Side-chain replacements in a minibinder against a tick lipocalin

The target is putative lipocalin-5 1 from Rhipicephalus microplus: MVLYSASVILLAITTSTAQDAGVPVTTSSQLADALSVMNNAVAIYSTLDSPLEHCFSAELTALRPEDQLATYVFQLQTPLGYIQMPPFCVNLTTSASGEFLFGPCGDLFPDFPANVLYFNGENCIIASVVLFGARQCMMGVTKEFKDSVPEECTQQFDQHCGPKRYTLYSKEECT

The starting design is a helical minibinder of 70 residues: QDQIKKLFQLFKLMAREAKESVEDEDDKEELEDLLKELDEGEKGEGKPNSEEVLMKLFNRLMRFFRRLQQ

Computed backbone of the complex, before any changes:
Amino acid sequence: MVLYSASVILLAITTSTAQDAGVPVTTSSQLADALSVMNNAVAIYSTLDSPLEHCFSAELTALRPEDQLATYVFQLQTPLGYIQMPPFCVNLTTSASGEFLFGPCGDLFPDFPANVLYFNGENCIIASVVLFGARQCMMGVTKEFKDSVPEECTQQFDQHCGPKRYTLYSKEECT
Amino acid sequence: QDQIKKLFQLFKLMAREAKESVEDEDDKEELEDLLKELDEGEKGEGKPNSEEVLMKLFNRLMRFFRRLQQ
């Protein structure tokens, strides 16, 4: 009675289940892949309630793994109206723990730390970031999903970041 | 067209809000100096180096926020 090779089947089953659940991003290649997928993202939740982060979105404007570089342009709704920030540069080189650095492009060395805590492979990312003077845990989804946030991602946010959860995006506020 | 002016005004707003929340007197003084330079940069908007001035002051503000985390 040999239904399957027991050792090979057990390994395949466990790896398939783990791969379906989403994982932290810990390597430069994984980071580049995650940023490539999250090329037009809308921030949904944060552990910090800041009026500067409401209706916050990001667009990937360059991805050059050969230069260890990605660039993003952020948009936000402020008391002064809808504003596009100067570009931010991401150093795609990760530490052993998966930490990477980002910051304003230009003369500055990017030195704001971040870690991707969860990426589901297709439309949702959760990251610990230092932004606007505070470390916070943020969840973003691709623009297509801003009004239909996957339930799994919200559960992962509460698990990685909770219990504080502030809503950064709503259709009523951000349109 | 007026994006540079809006950015100067946004950075002033950010610096003013930070100044109201910090307690360290040296931090307040640094934010006051930054607000003065932002105001001068806004008044000089339209000059050839306005974008360079804006970026330098933005980088200073972001480094200030980075230090508050330490």
């Amino acid at each position: 009675m040999v239904l399957y090779s027991a050792s090979v089947i057990l390994l395949a089953i466990t790896t398939s289940t783990a791969q379906d659940a989403g994982v932290p991003v810990t390597t430069s290649s994984q980071l580049a892949d995650a940023l490539s997928v999250m090329n037009n993202a809308v921030a949904i939740y944060s552990t910090l309630d800041s009026p500067l982060e409401h209706c916050f979105s990001a667009e990937l404007t360059a991805l050059r793994p050969e230069d260890q570089l990605a660039t993003y342009v952020f948009q936000l709704q402020t008391p002064l109206g809808y504003i596009q920030m100067p570009p931010f540069c991401v150093n795609l080189t990760t530490s052993a723990s998966g930490e990477f650095l980002f910051g304003p492009c230009g003369d500055l060395f990017p030195d704001f730390p971040a870690n991707v805590l969860y990426f589901n492979g297709e439309n949702c990312i959760i990251a610990s970031v230092v932004l606007f003077g505070a470390r916070q845990c943020m969840m973003g989804v691709t623009k297509e999903f801003k009004d239909s946030v996957p339930e799994e991602c919200t559960q992962q946010f509460d698990q990685h970041c909770g219990p504080k959860r502030y809503t950064l995006y709503s259709k009523e506020e951000c349109t | 067209q007026d994006q540079i002016k809006k950015l100067f005004q946004l950075f002033k707003l950010m610096a003013r809000e930070a100044k109201e929340s910090v307690e360290d007197e040296d931090d307040k003084e640094e934010l006051e100096d930054l607000l003065k330079e932002l105001d001068e940069g806004e008044k000089g908007e339209g000059k050839p180096n306005s974008e360079e001035v804006l970026m330098k002051l933005f980088n200073r503000l972001m480094r200030f926020f980075r230090r508050l985390q330490q």

The site on the target is largely nonpolar. It includes Leu52, a stretch of strand and loop from Leu76 to Phe88, and residues around Pro104, Phe112 and Phe132, with negative charge at Asp107 and Asp111. Structures and binding effects alike are computed by a model, not measured. Each mutant is compared with the reference, the best design so far. Initially this is the starting design, which the model cannot place reliably on the target.

The first mutant, R63N, trades a long cation in the binder's third helix for a short amide. The predicted effect is neutral, and neither side chain can be assigned dependable contacts.

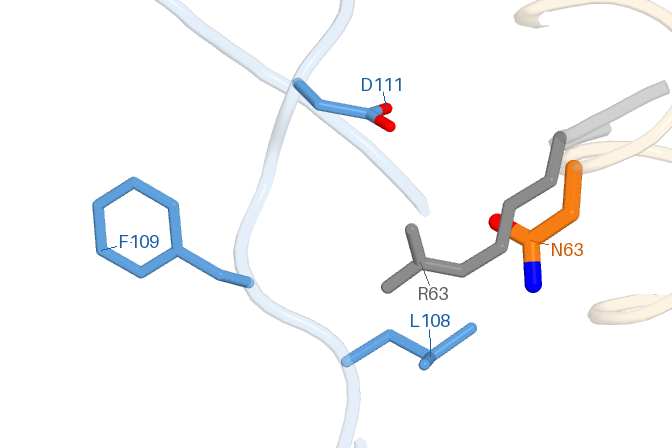
R63N, with the old side chain in gray, the new one in orange, and target Leu108, Phe109 and Asp111 in blue. Only one of the repeated predictions is pictured each time, with dashes for its possible hydrogen bonds; the discussion ignores those that don't recur across predictions.

K6Y/F65S adds an aromatic ring to the binder's first helix and removes one from the third, at positions with no established partners. The pair is predicted to be deleterious. Placement stays uncertain, and the two effects cannot be separated.

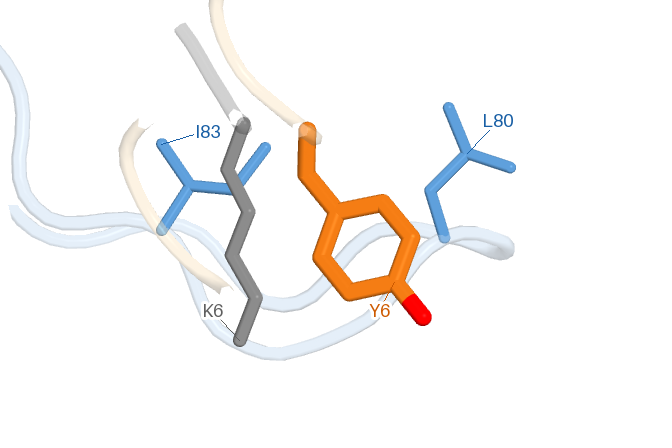
K6Y with target Leu80 and Ile83.

F58V/R63E shrinks a hydrophobic side chain and reverses a charge, both in the third helix. This mutant is predicted to bind more weakly. There is no trustworthy geometry to explain why.

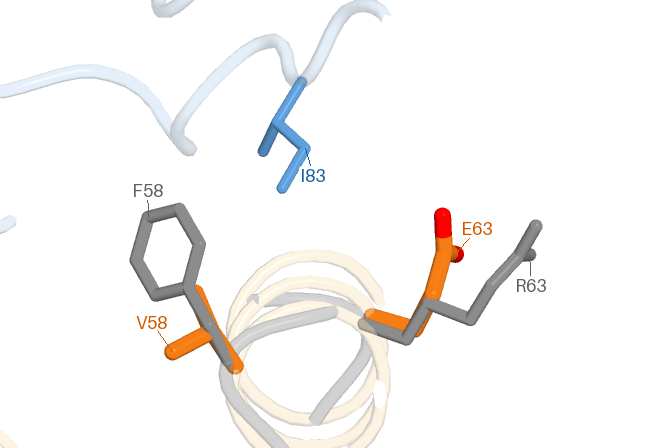
F58V/R63E with target Ile83, the old binder superimposed on the new pose.

F65R puts a charged chain in place of the ring of binder Phe65, whose contacts are undefined. By the model, binding is about as likely as before, and the reference stands.

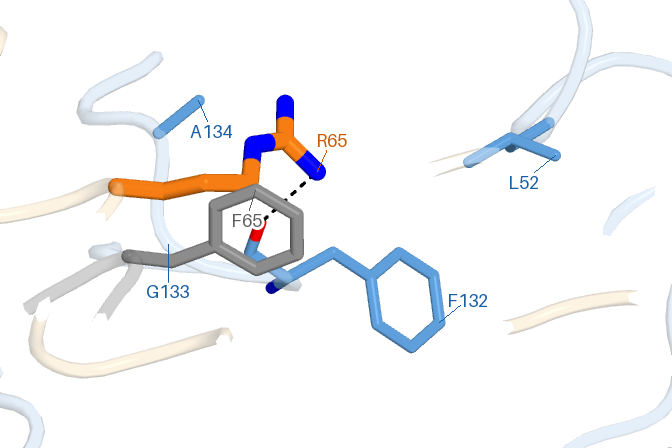
F65R with target Leu52, Phe132, Gly133 and Ala134.

N59D/Q69L turns two amides of the third helix into an acid and a hydrocarbon. The combination is predicted to be neutral, and the binder's orientation remains unresolved.

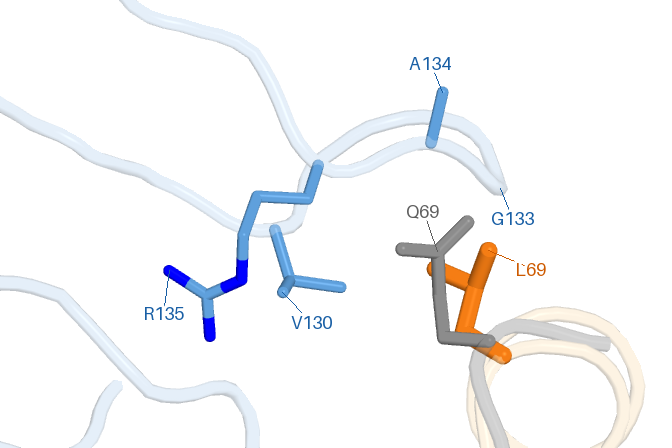
Q69L with target Val130, Gly133, Ala134 and Arg135.

F58V is next made alone, again in the starting design. Its predicted effect is negative, so the earlier loss with F58V/R63E need not have come from the charge reversal. The ring may support the fold or the interface, but no reliable contacts distinguish the two.

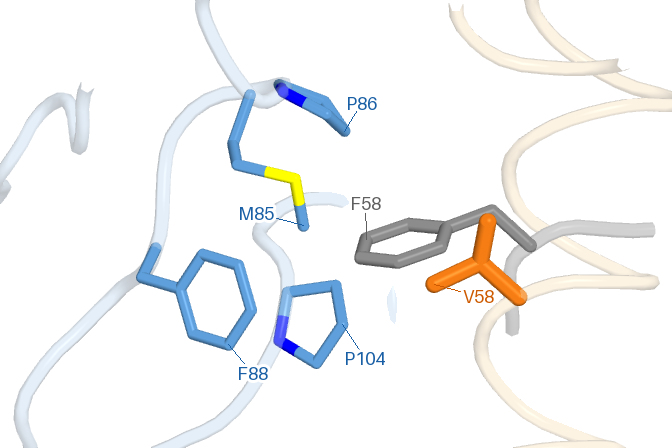
F58V with target Met85, Pro86, Phe88 and Pro104.

E17W installs a bulky indole in the first helix, in place of a glutamate with no assignable partners. It is expected neither to help nor to hurt, and is not kept. The binder still has no settled position.

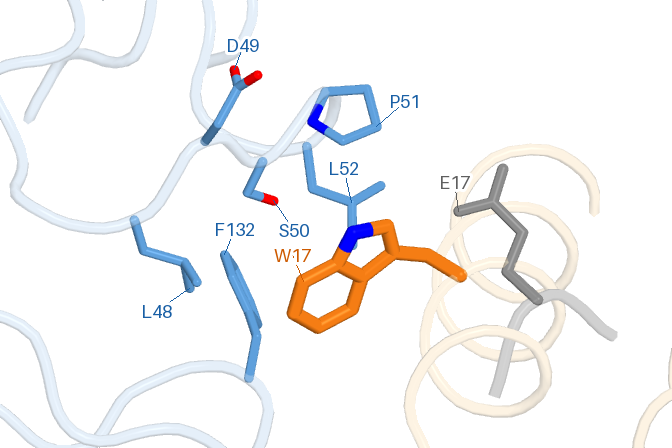
E17W with target residues Leu48 to Leu52 and Phe132.

N59L exchanges binder Asn59, which has no defined partner, for a nonpolar residue of similar size. The mutant is predicted to bind far more tightly and becomes the reference. The binder now takes a definite position, with its Leu59 against target Pro104 and Leu108. Leucine probably suits this patch because it buries hydrocarbon, whereas asparagine or aspartate would have to shed water with little in return.

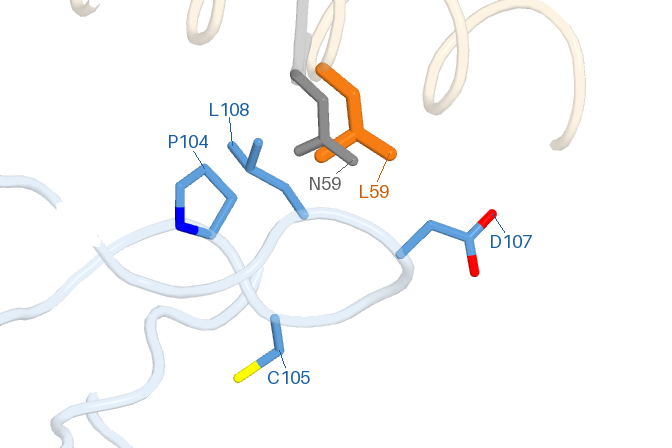
N59L with target Pro104, Cys105, Asp107 and Leu108.

Q3R/F65Y alters both ends of the binder. In the reference, its Gln3 grazes target Tyr82, Ile83 and Gln84, while its Phe65 rests on target Phe132 and Gly133. The pair is predicted to be strongly deleterious. The defined placement is lost, so contacts cannot show whether the new charge, the new hydroxyl or both are responsible.

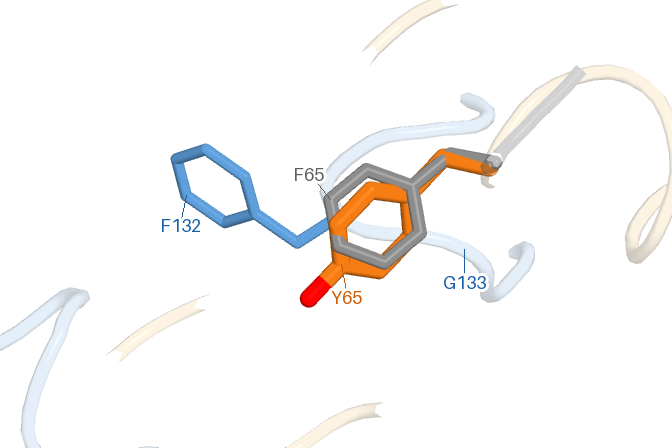
F65Y with target Phe132 and Gly133, the mutant superimposed on the earlier pose.

E17D/M55I shortens binder Glu17, at the fringe of target Ser50, Pro51 and Leu52, and replaces third-helix Met55, which lies against target Pro86. By the model, this mutant is less likely to bind. Binder Asp17 has no persistent partner, Ile55 still meets target Pro86, and Leu59 additionally reaches target Gly106. These small changes do not clearly explain the loss, although both new residues favor a helix less than those they replace.

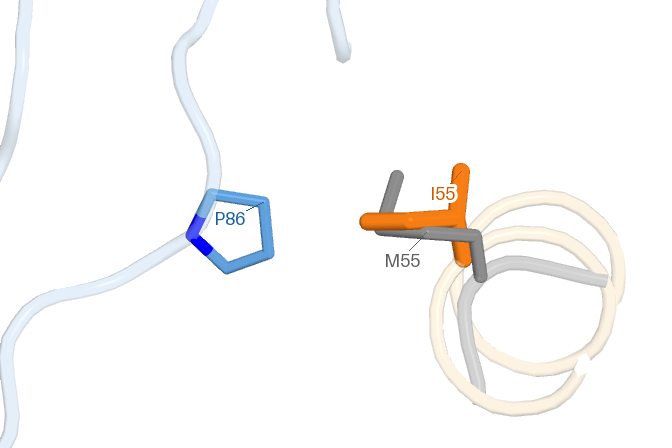
M55I with target Pro86.

L59F/F65R enlarges the binder residue that touches target Pro104 and Leu108, and removes the ring lying on target Phe132 and Gly133. The predicted effect is large and positive, and both replacements pass into the reference. The binder shifts, and its Phe59 sits among target Phe88, Phe102, Gly103, Pro104 and Phe112, while its Arg65 only brushes the former partners of Phe65. Elsewhere, binder Gln3 gains target Ile83, binder Leu10 moves from Ile83 to Thr78, and binder Glu51 gains Pro86; binder Phe11 and Met14 lose target Pro86 and Phe132, respectively. Fitting a ring into a cluster of three target phenylalanines is the likeliest source of the gain. F65R alone was neutral, but in a different background, so the credit cannot be assigned with certainty.

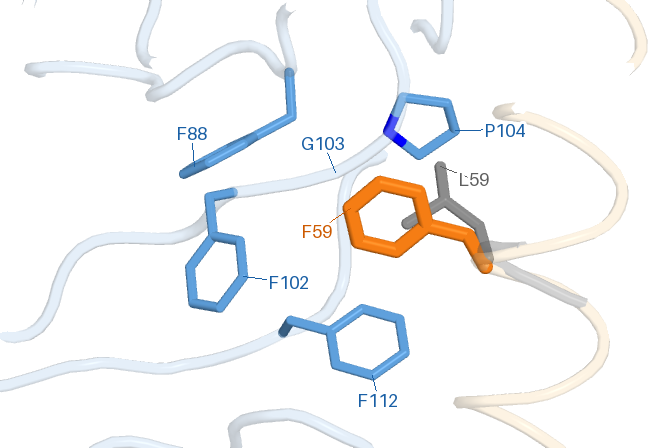
L59F with target Phe88, Phe102, Gly103, Pro104 and Phe112, the old binder superimposed on the new pose.

L10Y/F58Y introduces two tyrosines. Binder Leu10, in the first helix, touches target Leu52 and Thr78, and binder Phe58 lies against target Met85 and Phe132. The mutant is predicted to bind far more weakly. Its Tyr10 adds target Ile83, but its Tyr58 loses Phe132 and its Phe59 loses Phe102. Contacts near the binder's C terminus also rearrange, with a new hydrogen bond from its Gln69 to the backbone of target Arg135. A hydroxyl at position 58 may be poorly accommodated in nonpolar surroundings, disturbing the neighboring ring as well.

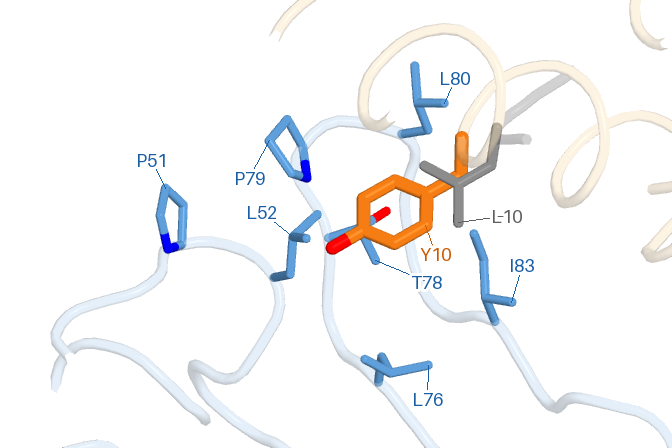
L10Y in the double mutant, with target residues including Leu52, Thr78 and Ile83.

F59V puts a small branched side chain in place of the ring seated among target Phe88, Phe102, Gly103, Pro104 and Phe112. The replacement is expected to hurt. Of these partners, valine keeps only Pro104. Nearby packing readjusts, and binder Arg66 loses its salt bridge to target Asp111. Valine is presumably too short to fill the pocket, which suggests that size matters here as well as hydrophobicity.

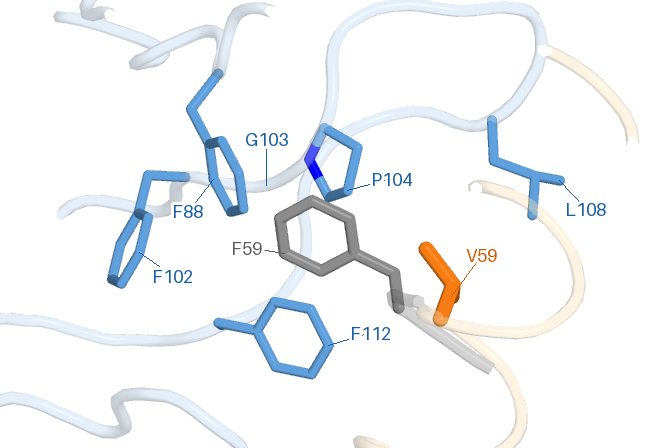
F59V with target Phe88, Phe102, Gly103, Pro104, Leu108 and Phe112.

L10Y alone replaces the binder leucine that meets target Leu52 and Thr78. It is predicted to be neutral, and the reference is unchanged. The tyrosine keeps both partners and adds target Pro79, while binder Ile4 gains target Pro86, so extra contacts need not mean a better design. The tolerance at position 10 points to F58Y, alone or in combination, as the cause of the large loss with L10Y/F58Y.

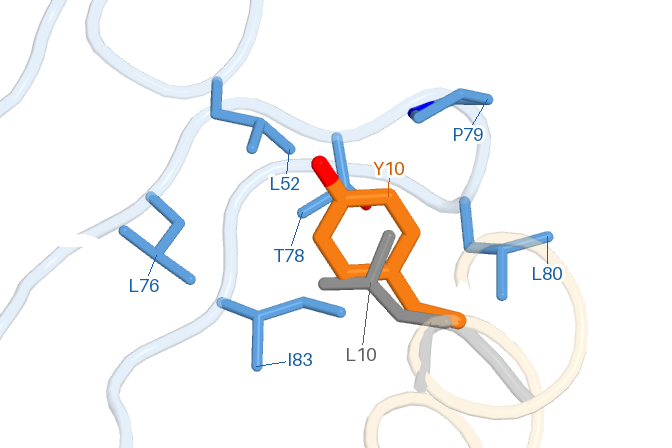
L10Y with target Leu52, Leu76, Thr78, Pro79, Leu80 and Ile83.

F11W/E52R enlarges binder Phe11, which leans on target Met85 from the first helix, and reverses the charge of binder Glu52, a third-helix residue with no lasting target contact. The predicted effect is strongly negative, and the model can no longer place the binder reliably. The indole may be too bulky, or the new charge may unsettle the helices, but neither replacement is tested alone.

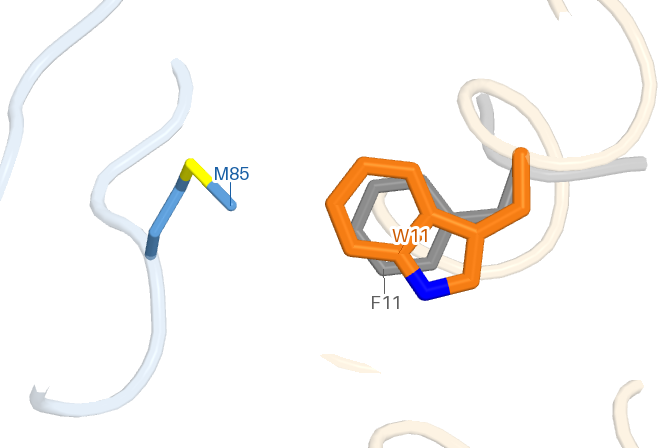
F11W with target Met85.

Q9I/Q69N replaces two binder glutamines: Gln9 in the first helix just reaches target Leu80, and Gln69 in the third rests on target Ala134. The pair is predicted to be beneficial and enters the reference. Binder Ile9 now packs against Leu80, and binder Asn69 forms a hydrogen bond to the backbone of target Gly133. Either the added nonpolar burial or the hydrogen bond could account for the gain.

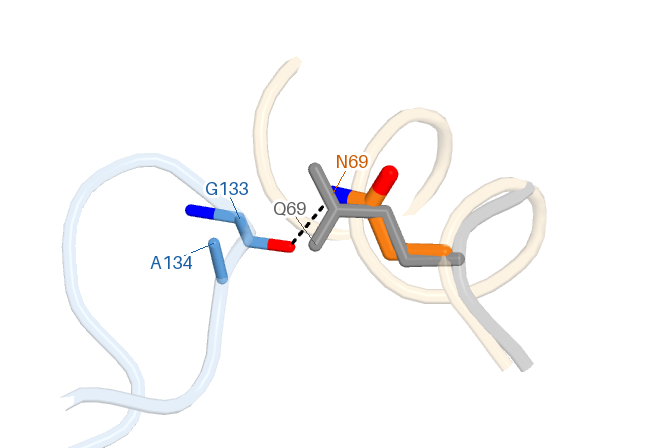
Q69N with target Gly133 and Ala134.

The best design overall carries Q9I/N59F/F65R/Q69N. It has a confidently modelled interface and is predicted to bind far more tightly than the starting design. Its sequence is: QDQIKKLFILFKLMAREAKESVEDEDDKEELEDLLKELDEGEKGEGKPNSEEVLMKLFFRLMRFRRRLNQ

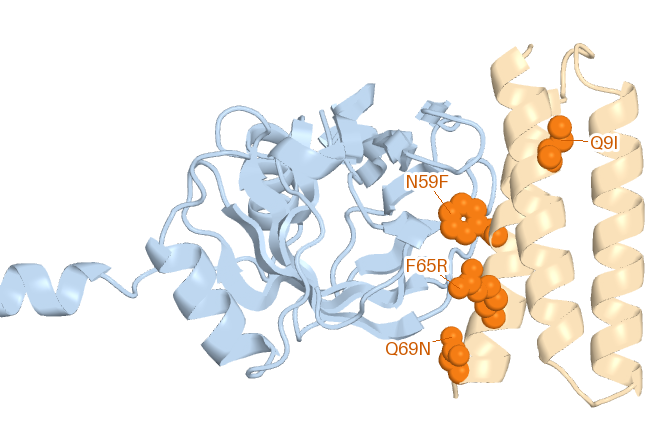
The final complex, with the target in pale blue, the binder in pale orange, and side chains that differ from the start as orange spheres.

The predictions favor a binder that presents a nonpolar face along its first and third helices. The clearest preference is at binder position 59, for a large hydrophobic side chain, with phenylalanine reaching target Phe88, Phe102 and Phe112. Beside it, phenylalanine is favored at 58, against target Met85 and Phe132. Binder Leu7, Phe11, Leu54 and Met55 extend this face over target Ile83, Met85 and Pro86, and binder Met62 spans target Phe112 and Phe132, although their individual contributions are untested.

At the margins, the predictions favor isoleucine at binder position 9 together with asparagine at 69. Binder Gln3 forms hydrogen bonds to the target backbone, and binder Arg63 and Arg66 form salt bridges with target Asp111. Position 10 accepts leucine or tyrosine, and 65 accepts arginine. The model disfavors small or polar residues at 59, valine at 58 and probably tyrosine there too. It also argues against the pairs K6Y/F65S, Q3R/F65Y, E17D/M55I and F11W/E52R, without showing which member of each is to blame.